Nanobody substitutions against a Macrococcus DUF4314 domain-containing protein

The target is a DUF4314 domain-containing protein from Macrococcus.

Target sequence: MMNMNRKRIEELKSEYPAGTFIVLNEMKGEPQMFSGLRGTVSKVDDLGQIHVNWENNSTLALNVDEDDFDVIGGVY

Starting nanobody, numbered sequentially along the chain: QVQLVESGGGLVQAGGSLRLSCAASGNPSRIKVMGWYRQTPGSQRELVATINGRGLDYAGNTNYVDSVKGRFTISGDNAKNTVYLQMSSLKPEDTAVYYCNLLKKSAVSGEFYDYWGQGTQVTVSS

The predicted pose of the binder on its target:
């Protein structure tokens, strides 16, 4: 449970390339990480964590199994 | 299509107050979050405050960056399809163009899309 297999990690790297825009729904236990906070993916690491440059200057990574977020598809 | 129009900017002395408005028109349904951002020349647009809402209902959480906490208040008015930023105890570093933002989910594609207003200038003199 704590470690992802290599195939899953490569799928995450493909799904969330650097530059992907995201919006946070929930990150439990992190009060500075509020619903609606946005970020830009910098990379997915070899442990399967998604590294994000957040608008509030946080560098906390996303764990897809613990954290709730969505991809932003476009800008008008 | 949703359109956003900001108003309420202007020149104010340090310590003063302003109230910005962001009127949403079109079909502003399925709103995930609305927010206020600001930008100075030569810098990236930065977050100021957000309000999580559902169709401009007041039910969502409000969030602020540390530099404006206790001085700025974001709120909504469903009857007017409008979001506000009440700014108090203004400082010269609050000088910027303020932009309203709306993030919503498309009913057709299921994807999230951003909408931005044209901006309103706030200038705080020392």
């Amino acid at each position: 449970m704590m470690n992802m297999n290599r195939k899953r990690i490569e799928e995450l790297k493909s799904e969330y390339p650097a530059g992907t825009f995201i919006v946070l729904n929930e990150m439990k236990g992190e009060p500075q990480m509020f619903s609606g906070l946005r970020g830009t993916v910098s990379k997915v690491d070899d442990l399967g964590q998604i590294h994000v440059n957040w608008e509030n200057n946080s560098t906390l990574a996303l764990n897809v199994d613990e954290d709730d977020f969505d991809v932003i598809g476009g800008v008008y | 299509q949703v359109q956003l129009v900001e108003s309420g900017g202007g020149l104010v002395q340090a310590g003063g107050s302003l109230r910005l408005s962001c009127a949403a028109s079109g079909n502003p349904s399925r709103i995930k979050v609305m927010g206020w951002y600001r930008q100075t020349p030569g810098s990236q647009r930065e977050l100021v405050a957000t309000i999580n809402g559902r169709g401009l209902d007041y039910a969502g959480n409000t969030n602020y960056v540390d530099s404006v906490k206790g001085r700025f208040t974001i709120s909504g008015d469903n009857a007017k399809n409008t979001v506000y930023l009440q700014m108090s105890s203004l400082k010269p570093e609050d000088t910027a163009v303020y932009y309203c933002n709306l993030l919503k989910k498309s009913a057709v594609s299921g994807e999230f899309y951003d909408y931005w207003g044209q901006g309103t200038q706030v200038t705080v003199s020392s």

All structures and binding effects described here come from computation, and none has been measured.

Mutant 1. With Thr50→Val, the nanobody's hold on the target is predicted to tighten. Thr50, in CDR2, only grazes Phe34 in a target loop, whereas valine rests against it. The two side chains have nearly the same shape, so the likely advantage is that a methyl group suits an aromatic neighbor better than a hydroxyl does. Elsewhere, nanobody Lys32 picks up target Val23, and nanobody Val33 lets go of target Gly36. This mutant becomes the reference, the best design so far and the one on which further substitutions are made.

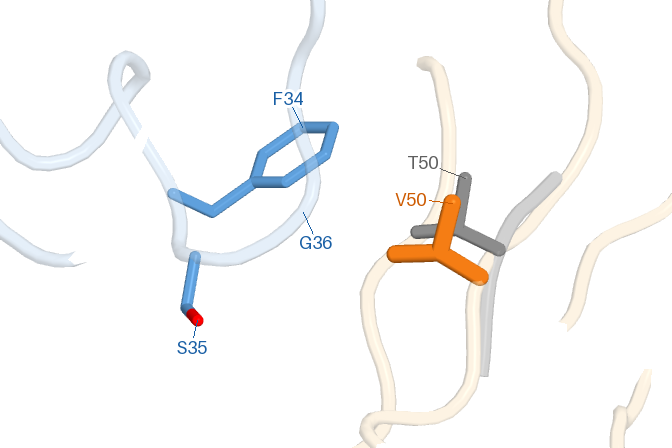
Thr50→Val beside target Phe34, Ser35 and Gly36, with the old side chain in gray, the new one in orange and target residues in blue. Each close-up shows one of several predicted models, with close polar atoms joined by dashes; the text goes by what most predictions agree on, which may be fewer bonds.

Mutant 2. Next to the reference, the Val50→Thr/Asn52→Gly/Ser109→Thr mutant is predicted to bind worse. Threonine again makes only glancing contact with target Phe34. Asn52, also in CDR2, lies against target Ser35 and hydrogen bonds to it, backbone included, and glycine keeps none of this. Position 109, in CDR3, stays off the target. The CDR2 changes are the likely cause, though their shares cannot be separated, and the reference stands.

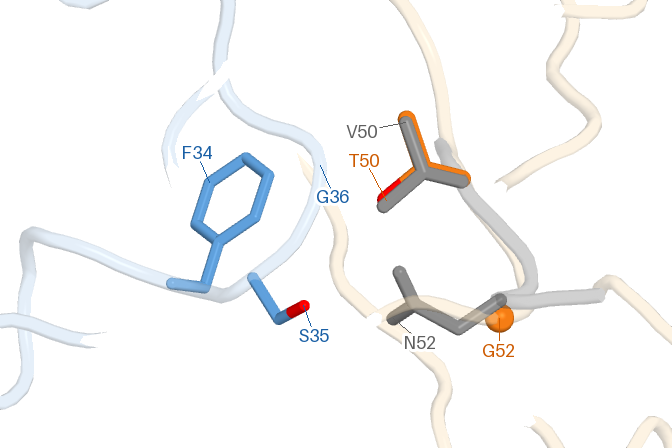
Val50→Thr and Asn52→Gly, shown with target Phe34, Ser35 and Gly36.

Mutant 3. The Asn101→Phe mutant, built from the reference, is expected to be a much weaker binder. Asn101, in CDR3, hydrogen bonds to Arg38 on a target strand. Phenylalanine cannot make that bond and needs considerably more room. The mutant cannot be placed reliably on the target, so both explanations are inferences from the old contact. Asn101 stays.

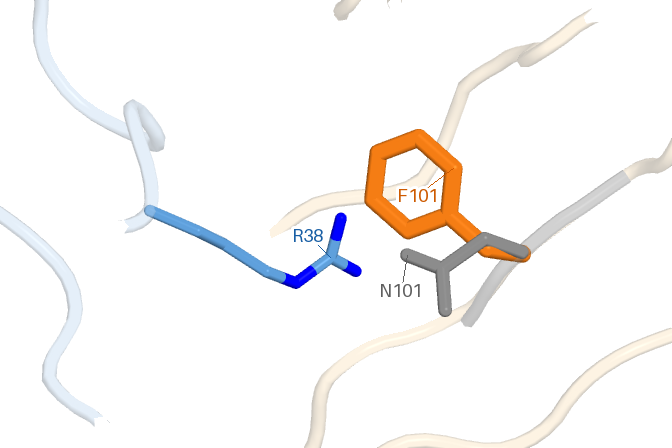
Asn101→Phe, shown with target Arg38.

Mutant 4. Compared with the reference, the nanobody carrying Asn52→Thr shows a gain in predicted affinity. The contacts do not readily explain this, since asparagine's hydrogen bonds to target Ser35 disappear and threonine only brushes Ser35 and Gly36. Nanobody Val33 regains target Gly36, while Lys32 loses target Val23. Perhaps the compact, branched side chain lets its neighbors sit more comfortably. Thr52 joins Val50 in the new reference.

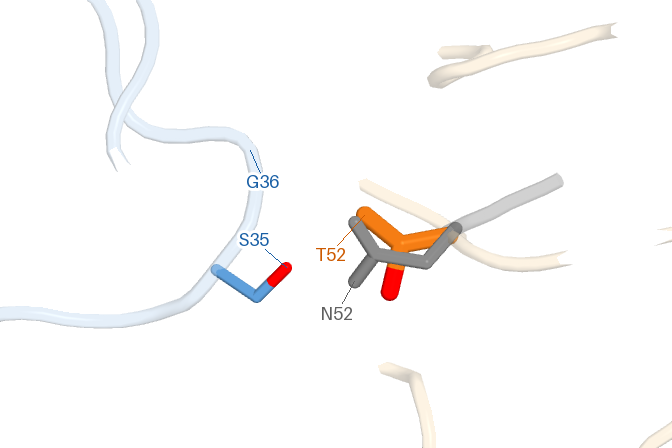
Asn52→Thr, shown with target Ser35 and Gly36.

Mutant 5. For Leu103→Ser, the computed result is a large loss of binding. Leu103 reaches from CDR3 to Val23, Arg38 and Ile72 on the target's strands, where it can cover both nonpolar side chains and, presumably, the aliphatic stem of the arginine. Serine is short and polar, and would probably leave this patch exposed. No dependable binding arrangement emerges for the mutant, and leucine is retained.

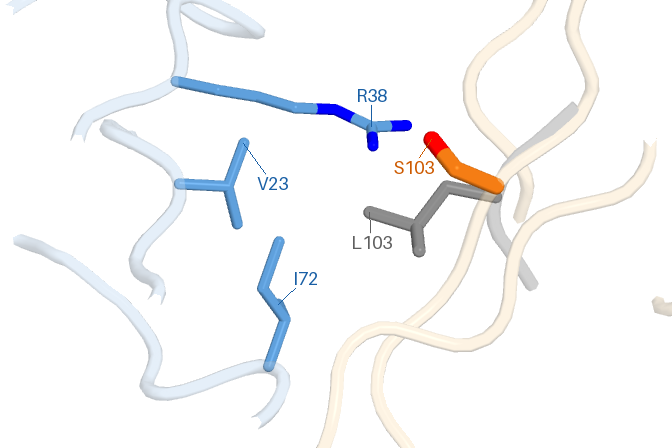
Leu103→Ser, with the mutant laid onto the earlier design's pose and target Val23, Arg38 and Ile72 drawn.

Mutant 6. With Ser109→Thr, the modelled hold on the target is essentially unchanged. Neither side chain makes a lasting contact with the target, so the extra methyl group has little to act on. This supports blaming the CDR2 substitutions for the loss in mutant 2. The reference keeps Ser109.

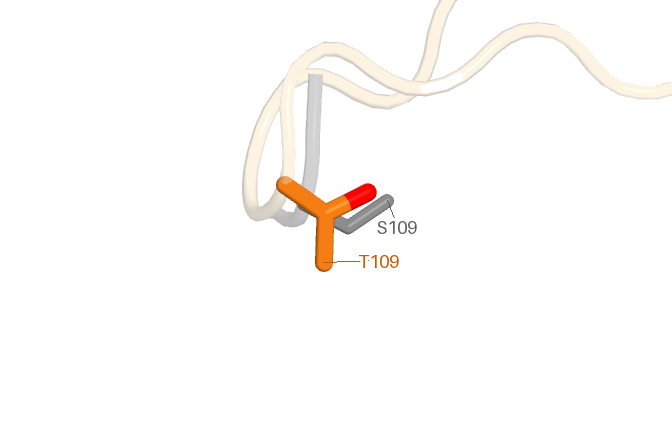
Ser109→Thr, with no target residue near enough to be drawn.

Mutant 7. The Ile31→Val/Lys105→Tyr/Phe112→Tyr mutant is predicted to bind about as well as the reference. Positions 31 in CDR1 and 105 in CDR3 are clear of the target before and after. Phe112, in CDR3, lies against target Asp70 and Ile72, and tyrosine preserves both contacts while hydrogen bonding to Asp70. The new bond brings no evident benefit in this combination, possibly because both groups must give up water to form it. None of the substitutions is kept.

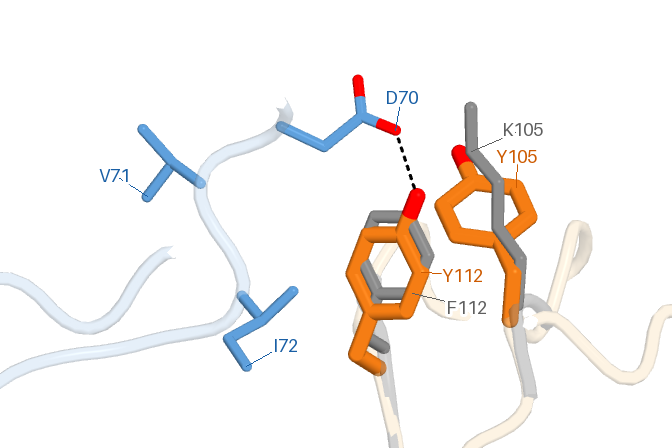
Phe112→Tyr and Lys105→Tyr, shown with target Asp70, Val71 and Ile72.

Mutant 8. Made from the reference, the Val33→Thr/Thr52→Asn/Asn101→Leu mutant is a far weaker binder by prediction. Its placement is too uncertain for new contacts to be read. It puts a hydroxyl where Val33, in CDR1, meets target Gly36, undoes the gain at position 52, and removes the amide that bonds to target Arg38. Mutant 3 makes the last change a strong suspect, but any of them could contribute. The reference is unchanged.

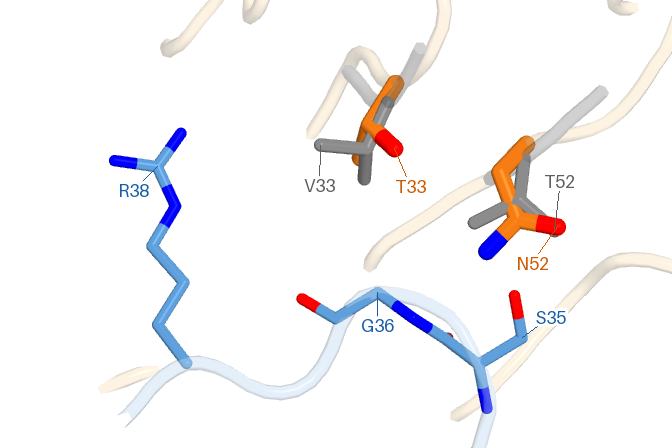
Val33→Thr and Thr52→Asn, with the mutant laid onto the earlier design's pose and target Ser35, Gly36 and Arg38 drawn.

Mutant 9. Against the reference, Arg30→Asn/Met34→Ala/Val50→Thr shows a steep fall in predicted affinity. Thr50 merely skims target Phe34 and Ser35, giving up valine's firmer contact. In CDR3, Phe112 leaves target Ile72 and forms a backbone hydrogen bond with target Gly73, while Tyr113 meets target Tyr76. Nanobody positions 30 and 34, in CDR1, do not engage the target in either form. However, this methionine usually points into a nanobody's core, so alanine might unsettle the loop as well. The mutant is dropped.

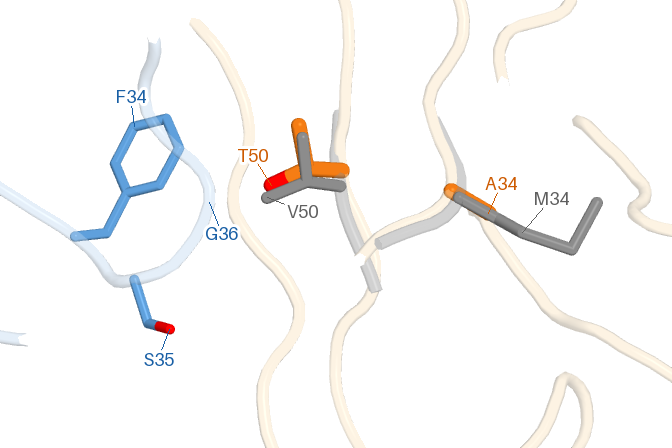
Nanobody Val50→Thr and Met34→Ala, shown with target Phe34, Ser35 and Gly36.

Mutant 10. For Val33→Leu/Arg54→Lys/Glu111→Leu, the prediction is a gain in binding. Leucine keeps valine's contact with target Gly36, while positions 54 in CDR2 and 111 in CDR3 have no stable partner on the target before or after. The differences appear among their neighbors. Val50 now also reaches target Gly36, Thr52 hydrogen bonds to target Ser35, and framework Asn63 bonds to the backbone of that serine, although Leu103 loses target Arg38. The nanobody seems to settle more closely around the target's Phe34 to Gly36 segment. No single substitution can be credited, and all three enter the new reference.

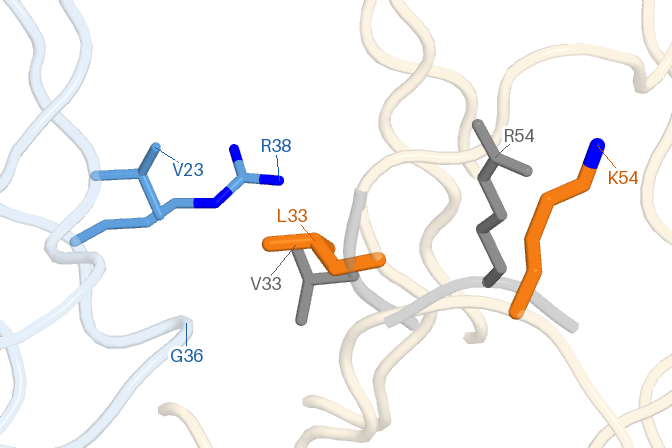
Val33→Leu and Arg54→Lys, shown with target Val23, Gly36 and Arg38.

Mutant 11. With Pro28→Val/Leu56→Phe/Phe112→Tyr, the predicted grip on the target stays about the same. Positions 28 in CDR1 and 56 in CDR2 remain outside the interface. Tyr112 behaves as in mutant 7, lying against target Asp70 and Ile72 and adding a hydrogen bond to the aspartate, again without a net advantage. The reference stands.

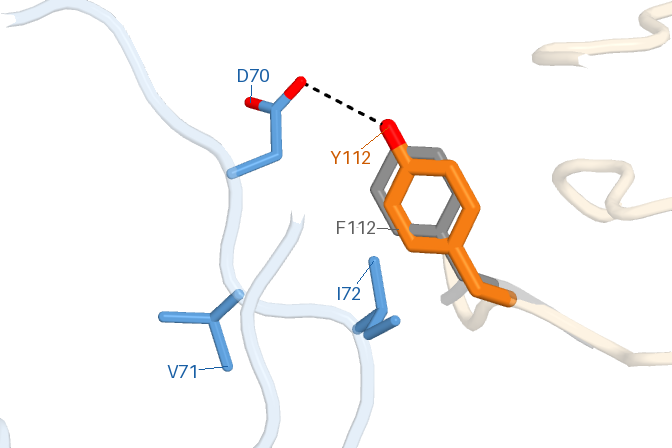
Phe112→Tyr, shown with target Asp70, Val71 and Ile72.

Mutant 12. Next to the reference, the Asn101→Ser mutant is computed to bind far worse. Serine is polar but shorter, and the hydrogen bond to target Arg38 gives way to a marginal contact. Framework Tyr37 now bonds to that arginine, and Lys32 and Leu103 gain target Val23. But Thr52 and Asn63 lose their bonds to target Ser35, and Phe112 slips off target Ile72. Since both a larger and a smaller residue fare badly, position 101 appears to need asparagine's particular reach and polarity, and it is left alone.

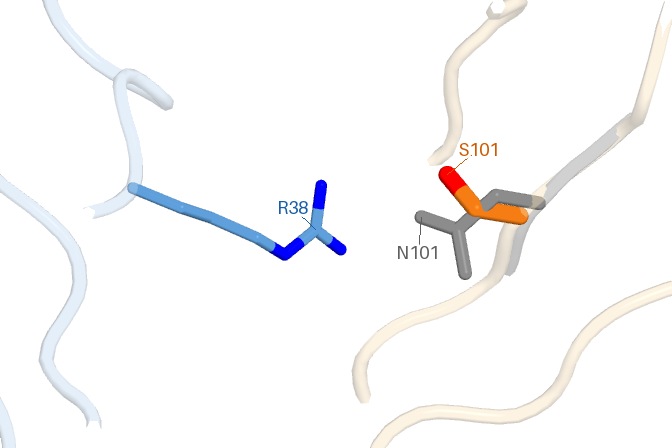
Asn101→Ser, shown with target Arg38.

Mutant 13. The Lys32→Ser mutant, derived from the reference, is expected to be much the weaker binder. Lys32 extends from CDR1 to hydrogen bond with target Asn25 and form a salt bridge with target Asp70. Serine has neither the length nor the charge, and loses both. CDR3 also shifts: Leu103 meets target Val23, Leu111 and the Phe112 backbone engage target Gly73, and Phe112 leaves target Ile72. These new contacts apparently cannot replace the lysine, which is retained.

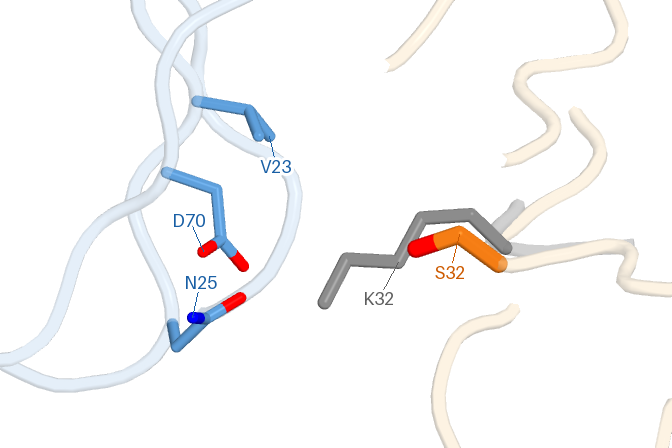
Lys32→Ser, shown with target Val23, Asn25 and Asp70.

Mutant 14. Relative to the reference, the nanobody carrying Lys105→Tyr/Phe112→Tyr/Tyr113→Arg shows a loss of predicted affinity. This time Tyr112 touches target Ile72 but not Asp70, and positions 105 and 113 make no persistent contact in either design. The first two substitutions were tolerated in mutant 7, so Arg113 may be disturbing CDR3 indirectly. The background has changed since then, however, which leaves the cause uncertain. Nothing is carried forward.

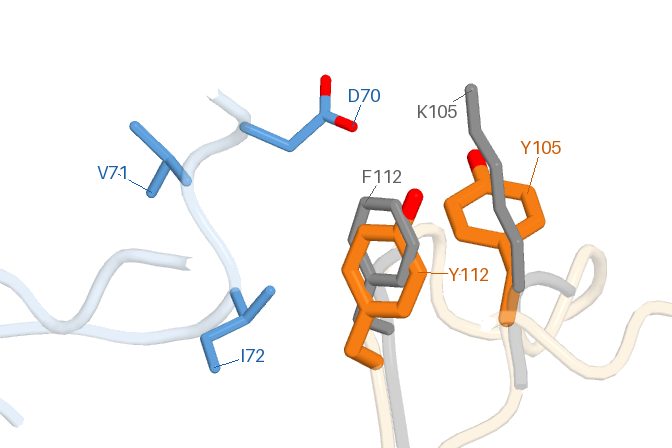
Phe112→Tyr and Lys105→Tyr, shown with target Asp70, Val71 and Ile72.

Mutant 15. For Val50→Ser, the computed outcome is a large loss. Valine lies against target Phe34 and Gly36, while serine holds neither, and nearby Thr52 loses its hydrogen bond to target Ser35. Lys32 and Leu103 gain target Val23 and Leu111 gains target Gly73, without making up the difference. Together with mutant 1, this suggests that position 50 needs a nonpolar side chain big enough to fill the space beside the target's ring. Valine stays.

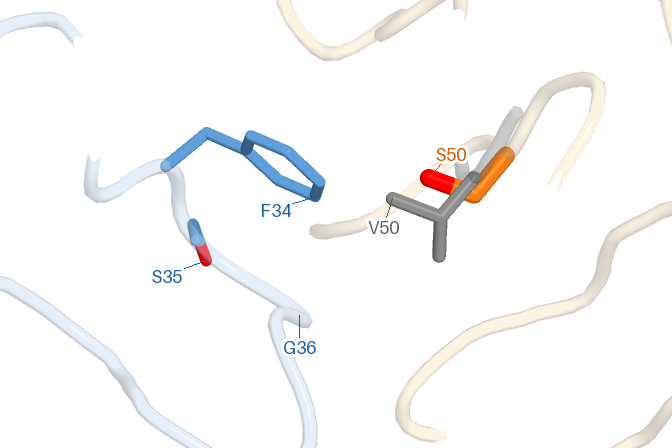
Val50→Ser, shown with target Phe34, Ser35 and Gly36.

Mutant 16. With Tyr58→Pro, the nanobody's hold is predicted to remain much as it was. This CDR2 position does not engage the target with either residue, and the loop seems to accept proline's restricted backbone. With no gain, the reference keeps Tyr58.

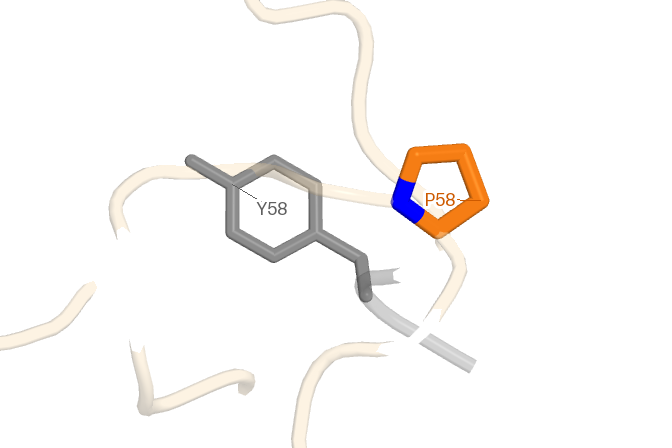
Tyr58→Pro, with no target residue within drawing range.

Mutant 17. Beside the reference, the Val50→Tyr/Thr52→Ser/Phe112→Asn mutant is predicted to bind far worse. It yields no trustworthy complex, so only the old contacts can guide us. Tyrosine may be too bulky for the space by target Phe34 and Gly36, serine lacks threonine's methyl group beside target Ser35, and asparagine removes the ring lying against target Asp70 and Ile72. The damage cannot be apportioned, and the mutant is set aside.

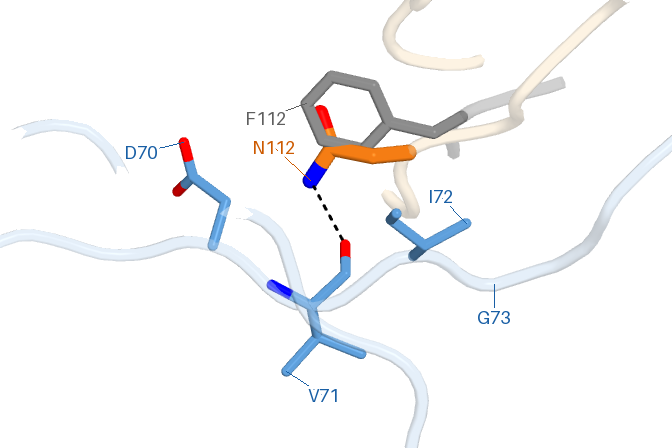
Phe112→Asn, shown with target Asp70, Val71, Ile72 and Gly73.

Mutant 18. Built on the reference, the Leu33→Ile/Thr52→Gly/Phe112→Tyr mutant is modelled as a much weaker binder. Ile33 still meets target Gly36, but Gly52 gives up both the hydrogen bond and the close contact with target Ser35, and Val50 loses target Gly36. Tyr112 keeps target Asp70, leaves Ile72 and bonds through its backbone to target Gly73. Elsewhere, Lys54 forms a salt bridge with target Glu26, Leu103 meets target Val23 and Leu111 meets target Gly73. Gly52, also present in mutant 2, is a plausible culprit, though it is not tested alone. The reference is retained.

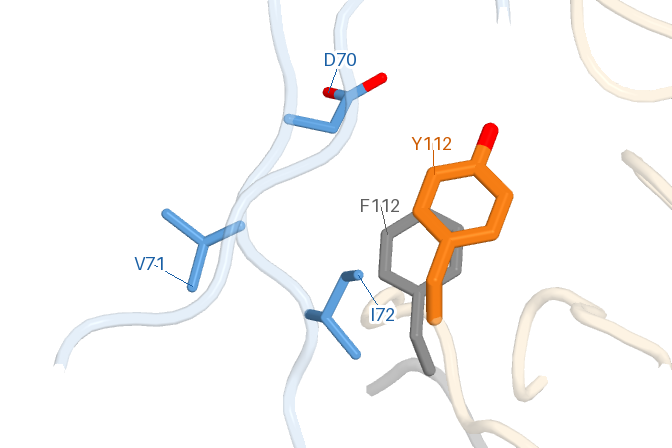
Phe112→Tyr, shown with target Asp70, Val71 and Ile72.

The best design overall is mutant 10, which carries Val33→Leu/Thr50→Val/Asn52→Thr/Arg54→Lys/Glu111→Leu relative to the start. It is predicted to bind far better than the starting nanobody, and its modelled interface is of moderate confidence.

Final sequence: QVQLVESGGGLVQAGGSLRLSCAASGNPSRIKLMGWYRQTPGSQRELVAVITGKGLDYAGNTNYVDSVKGRFTISGDNAKNTVYLQMSSLKPEDTAVYYCNLLKKSAVSGLFYDYWGQGTQVTVSS

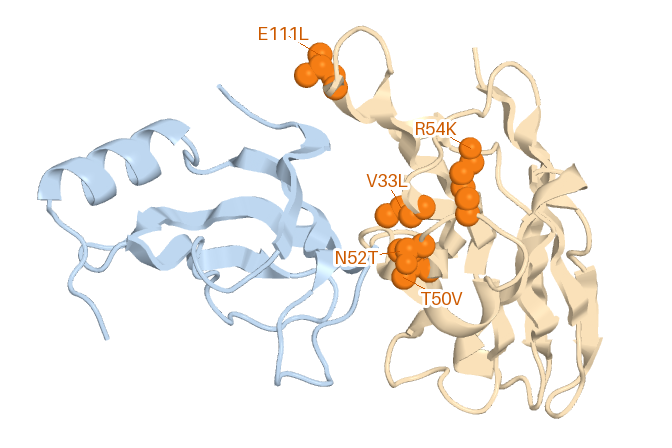
The whole final complex, with the target in pale blue, the nanobody in pale orange and the side chains that differ from the start as orange spheres.

The predictions favor a close fit around target Phe34, Ser35 and Gly36. On the nanobody, that means a compact nonpolar valine at 50 and threonine at 52, supported by Leu33 and framework Asn63. Along the target's strands, they favor a long, positive Lys32 for Asn25 and Asp70, the amide of Asn101 for Arg38, and a hydrophobic Leu103 for Ile72. An aromatic ring at 112 covers target Asp70 and Ile72, with no sign that tyrosine improves on phenylalanine. The model also has nanobody Asp114 in a salt bridge with target Arg38, Tyr37 hydrogen bonded to target Glu55, and Leu47 against target Phe34 and Glu55, although no substitution tests these positions.

The predictions disfavor shortening nanobody residue 32, 50 or 103 to serine, putting a hydroxyl at 50, and replacing Asn101 with any of the residues tried. Glycine at 52 and tyrosine at 50 also look unpromising, on the weaker evidence of combined substitutions. Isolated changes away from the interface, at 58 and 109, offer no predicted gain, and new contacts near target Val23 and Gly73 do not appear to compensate for losing the central ones.